# Antibody Fv substitutions at a helical surface of a DUF721 domain-containing protein

A helical lysine stood out on the target, a DUF721 domain-containing protein from Flavobacteriales: loops from both chains of the starting antibody Fv converged on it. All structures and binding effects reported here came from computation, not experiment.

Target sequence: MSKRNSNEEKIDEVWLKLIKSYGLARNYEEYQISQAYHKLMGKAITKYTEDLYYKEHRLYVRLTNAVIREELSMGKTKFIEMINKELGEELVLDVVFS

Starting Fv: VH: EVQLVESGGGLIQPGGSLRLSCVVSGFTISDYYMSWIRQAPGKGLEWVSVITFISIIEYADSVKGRFTISRDSSQNTLYLQMNSLRAEDTAVYYCARYMGSDVAWGQGTLVTVSS VL: DIQMTQSPSPLSASVGDRVTITCQASQDVSNFLNWYQQKPGKAPKLLIHDASKLEAGVPSRFSGSGSGTDFTFTISSLQPEDIATYYCQQGYGDPSTFGGGTKVEIK

The prefixes H: and L: mark the binder's heavy and light chains, and unprefixed residues belong to the target. Numbering is sequential along each chain. Each mutant was compared with the parent sequence, meaning the best design at that point.

## CDR-H1 and the light-chain edge

Put simply, H:D31Y was predicted to make the binder stick less tightly. The CDR-H1 aspartate had formed a salt bridge with K78, whereas tyrosine only rested against it. The hydrogen bond from L:N31 to Q35 also disappeared, so both polar losses may have contributed.

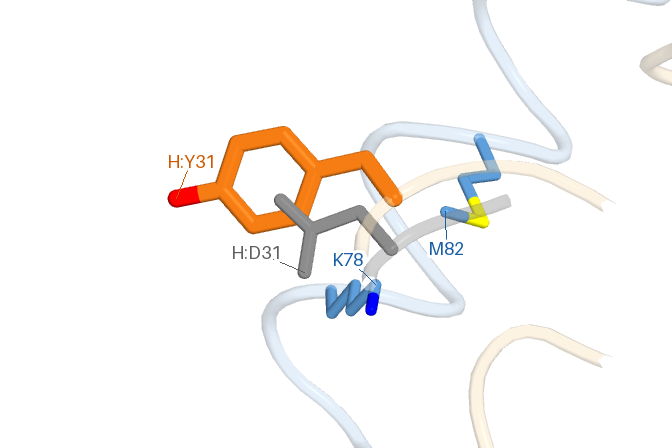
H:D31Y near K78 and M82, with the old side chain in gray, the new one in orange and target residues in blue. The close-ups each come from a single predicted structure, whose polar contacts are dashed; the text counts only contacts that most of the models share.

Against the parent sequence, L:S52T likely tied on binding. Neither residue at this CDR-L2 position touched the target consistently, which probably made the added methyl group irrelevant.

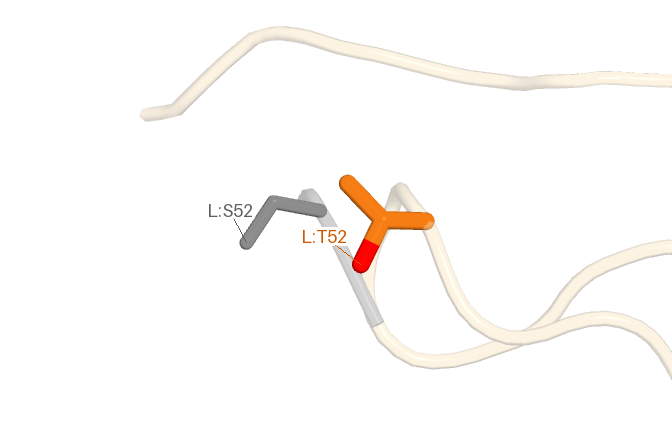
L:S52T, with no target residue near enough to be drawn.

L:N31K/L:H49W was predicted to bind far more weakly than the parent sequence. L:N31 in CDR-L1 had hydrogen-bonded to Q35, while the framework residue L:H49 had no stable contact. The mutant could not be placed reliably on the target, leaving the roles of the added charge and bulk unresolved.

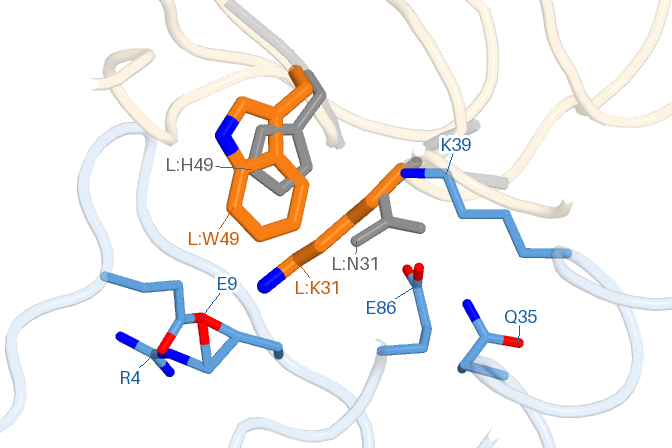
L:N31K/L:H49W overlaid on the parent pose, with target residues including Q35, K39 and E86.

H:Y33H made the binder stick much more tightly in the prediction and was carried forward. The CDR-H1 tyrosine had packed against M41 and hydrogen-bonded to its backbone. Histidine kept both interactions and also bonded to the L40 backbone, suggesting that a compact polar ring suited this stretch of main chain better.

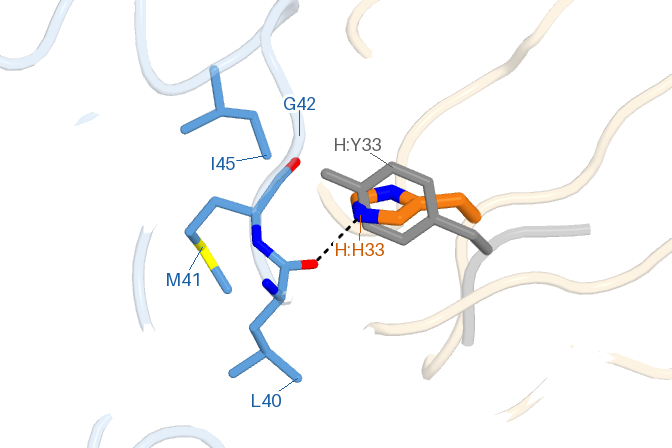
H:Y33H beside L40, M41, G42 and I45.

## CDR-H3 and the surrounding loops

Against the new parent sequence, H:M99Y likely lost on binding by a wide margin. The CDR-H3 methionine had lain against L40 and M82, but tyrosine retained only M82. In this background, the rigid ring apparently failed to settle where the flexible chain had fitted.

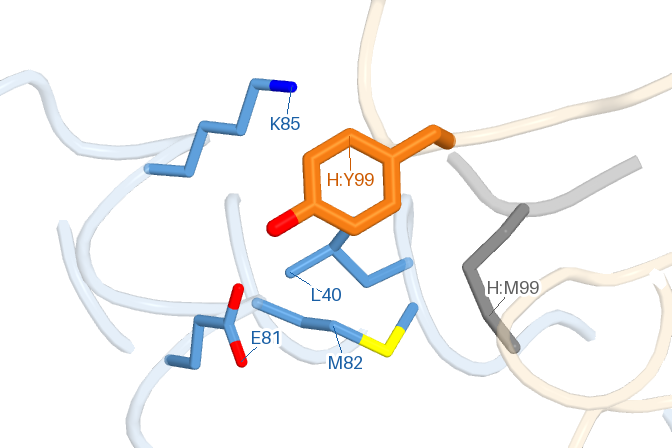
H:M99Y among L40, E81, M82 and K85.

H:M99F/L:D94T was computed to be weaker than the parent sequence. Phenylalanine preserved the packing on L40 and M82 and added M41. In CDR-L3, threonine only grazed K43 and A44, where aspartate had packed against K43. That loosening may have outweighed the added contact, but the substitutions were not separated.

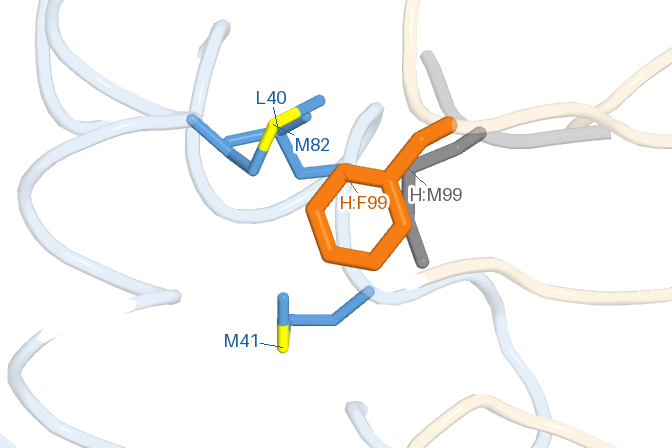
H:M99F beside L40, M41 and M82.

H:E58D/L:N31K was predicted to loosen the binder's hold. Aspartate in CDR-H2 lost the glutamate's salt bridge to K47, presumably because it was too short despite having the same charge. L:K31 also gave up the asparagine's faint contact with Q35, so either change could have mattered.

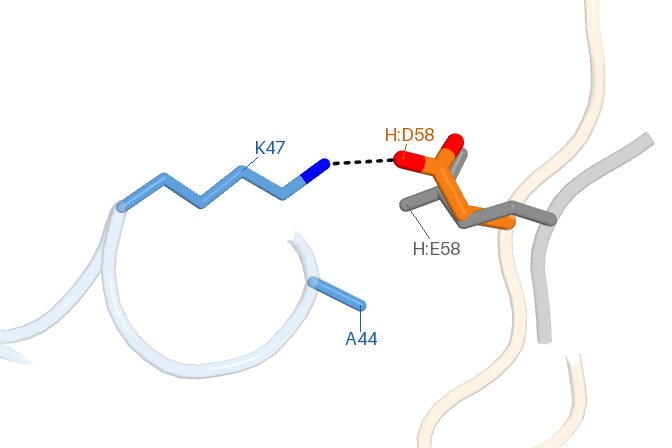
H:E58D near A44 and K47.

H:S101Y/L:D94M likely lost heavily to the parent sequence on binding. The CDR-H3 serine had hydrogen-bonded to E86 through both side chain and backbone, whereas tyrosine merely packed there. Methionine kept the K43 contact, and H:F53 came away from I45. The lost hydrogen bonds offered a plausible, though unisolated, explanation.

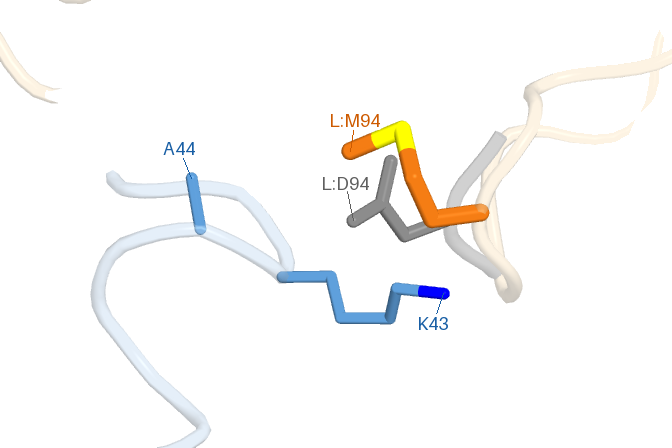
L:D94M near K43 and A44, with the parent binder overlaid on the mutant pose.

For H:E58Q/H:S101H, the prediction was weaker binding than the parent sequence. Neutral glutamine lay against A44 without the K47 salt bridge. Histidine still hydrogen-bonded to E86 and packed against it, but the backbone bond was gone. Both positions thus gave up a polar interaction, which the new packing apparently did not repay.

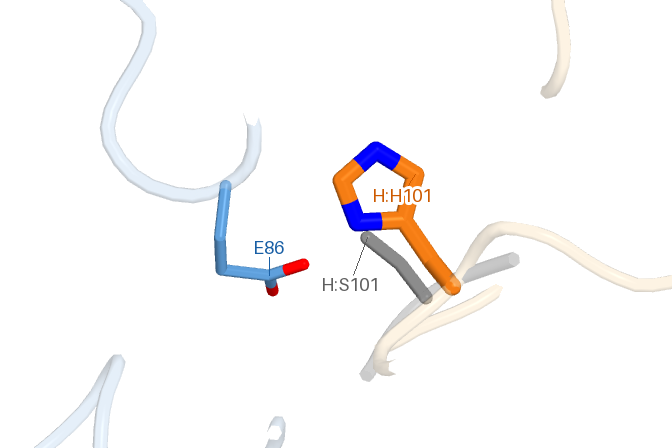
H:S101H beside E86.

## The light chain around K39 and its neighbors

Put simply, L:N31D/L:G91F was predicted to tighten binding, and it became the parent sequence. Aspartate exchanged a marginal Q35 contact for a salt bridge with K39. In CDR-L3, phenylalanine packed against the same lysine where glycine had made no lasting contact. The pair plausibly complemented both the charged tip and the hydrocarbon stem of K39, although neither could be credited alone.

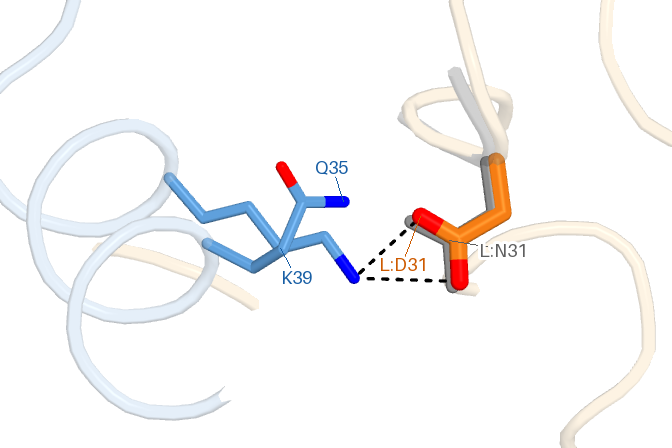
L:N31D near Q35 and K39.

Against this parent sequence, L:F32D likely lost on binding. The CDR-L1 ring had covered Q35, H38 and K39, and aspartate replaced that packing with a salt bridge to K39. With L:D31 and L:D50 already nearby, more negative charge was probably worth less than the aromatic surface.

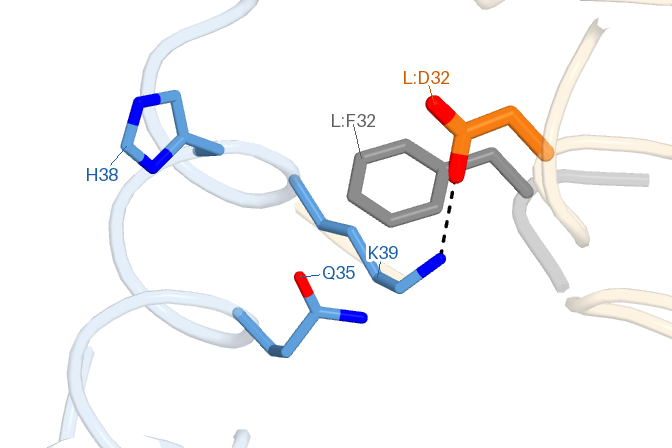
L:F32D beside Q35, H38 and K39.

H:T52W/L:F32Q was modelled as far weaker than the parent sequence. Tryptophan in CDR-H2 left the threonine's contact with I45, packing on A44 and bonding to the M41 backbone. Glutamine kept only K39 from the phenylalanine's footprint. H:H33 lost M41 and H:E58 lost its salt bridge, while L:Y92 gained packing on K43 and L:D94 bonded to the K43 and A44 backbone. These scattered changes suggested that the Fv had shifted to a poorer fit.

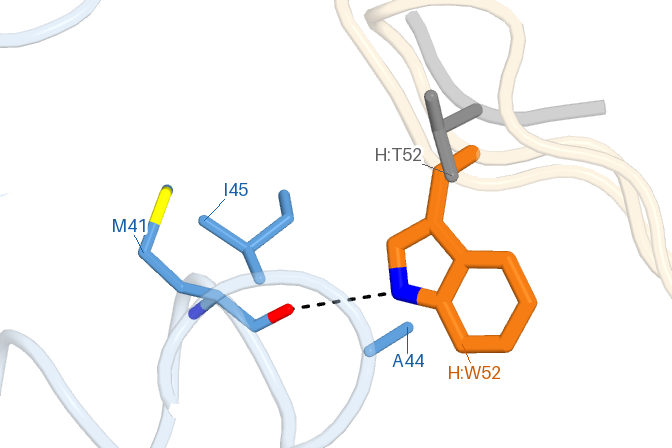
H:T52W near M41, A44 and I45.

L:S30N was expected to leave the binder sticking about as before. Serine and asparagine each hydrogen-bonded to Q35, so either small polar residue seemed adequate at this CDR-L1 position.

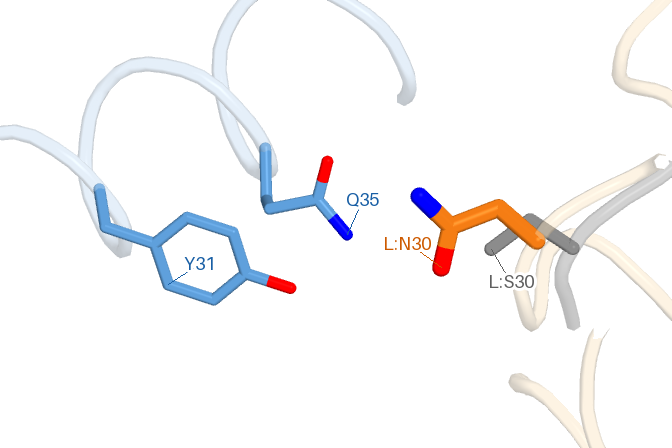
L:S30N near Y31 and Q35.

## CDR-H2 and the adjoining hydrophobic surface

Against the parent sequence, H:I54F likely lost substantially on binding. The CDR-H2 isoleucine had nestled against I45, I68, E71 and L72. Phenylalanine kept I45 and L72 but reached M41 instead of I68 and E71, while H:H33 lost M41 and H:F53 lost I45. The ring was probably too large for the site and displaced its neighbors.

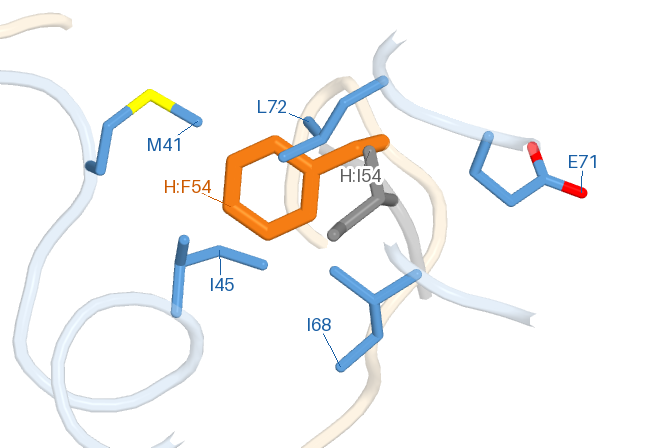
H:I54F among M41, I45, I68, E71 and L72.

H:I54V/L:V29I and the parent sequence were predicted to be roughly equivalent. Valine retained all of the isoleucine's partners, consistent with a preference for a compact, branched side chain. Position L:29 in CDR-L1 had no persistent target contact before or after.

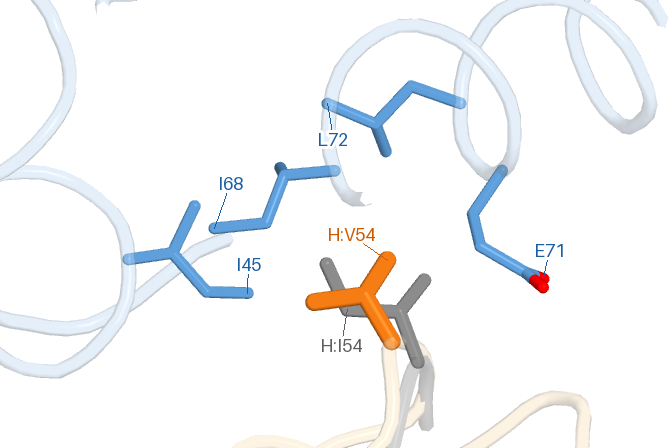
H:I54V against I45, I68, E71 and L72.

H:E58R/L:D31L was predicted to make the binder stick less tightly. Arginine packed on A44 but placed a positive charge near K47, the glutamate's former partner. Leucine lost the K39 salt bridge and found no replacement contact. Removing acids from beside both lysines probably explained the decline, in unknown proportions.

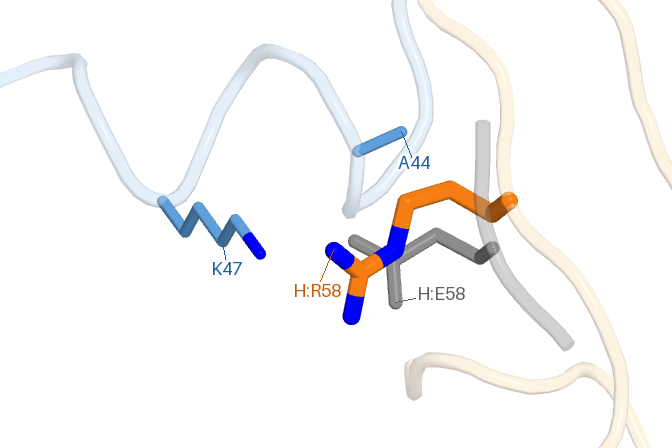
H:E58R near A44 and K47.

H:F53L/H:M99Y likely won on binding against the parent sequence and was retained. In CDR-H2, leucine only brushed M41 and L72, where phenylalanine had packed on both and on I45. H:Y99 now kept the methionine's L40 and M82 contacts and extended to M41 and K78. H:Y32 gained packing and a hydrogen bond with K78, and H:D102 packed on M82. The salt bridge from H:D31 to K78 and the bond from H:H33 to the M41 backbone were lost.

H:M99Y alone had fared much worse in an earlier parent. The smaller leucine may have let the tyrosine settle, but the light chain had also changed in the meantime.

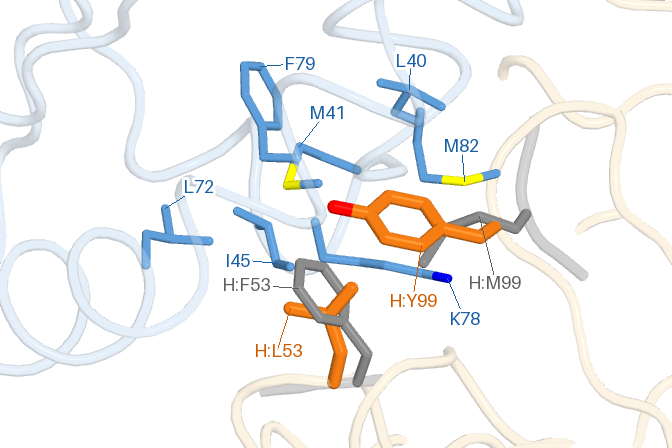
H:F53L/H:M99Y among L40, M41, I45, L72, K78, F79 and M82.

## The complete interface

The best design overall carried H:Y33H/H:F53L/H:M99Y/L:N31D/L:G91F. It was predicted to bind far better than the starting Fv, with a confidently modelled interface.

Final Fv: VH: EVQLVESGGGLIQPGGSLRLSCVVSGFTISDYHMSWIRQAPGKGLEWVSVITLISIIEYADSVKGRFTISRDSSQNTLYLQMNSLRAEDTAVYYCARYYGSDVAWGQGTLVTVSS VL: DIQMTQSPSPLSASVGDRVTITCQASQDVSDFLNWYQQKPGKAPKLLIHDASKLEAGVPSRFSGSGSGTDFTFTISSLQPEDIATYYCQQFYGDPSTFGGGTKVEIK

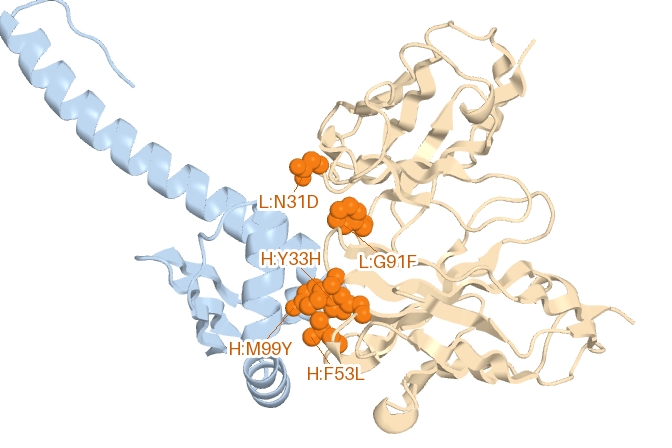
The final complex, with the target in pale blue, the binder in pale orange and side chains that differ from the start as orange spheres.

The predictions favored surrounding K39 with acids at L:31 and L:50 and aromatic rings at L:32 and L:91, with a small polar residue at L:30 for Q35. On the heavy chain, they favored histidine at H:33 against the L40 backbone and M41, and isoleucine or valine at H:54 on the patch around I45, I68 and L72. Glutamate at H:58 for K47 and serine at H:101 for E86 were also preferred, though their replacements were tested only alongside other substitutions. The surface spanning L40 and M82 took methionine at H:99, while tyrosine was favored only with leucine at H:53 and the revised light chain.

The computed results argued against bulky rings at H:54, and less directly at H:52 and H:101. They also discouraged trading the L:32 ring for a polar group, or removing or shortening the acids that reached K39 and K47.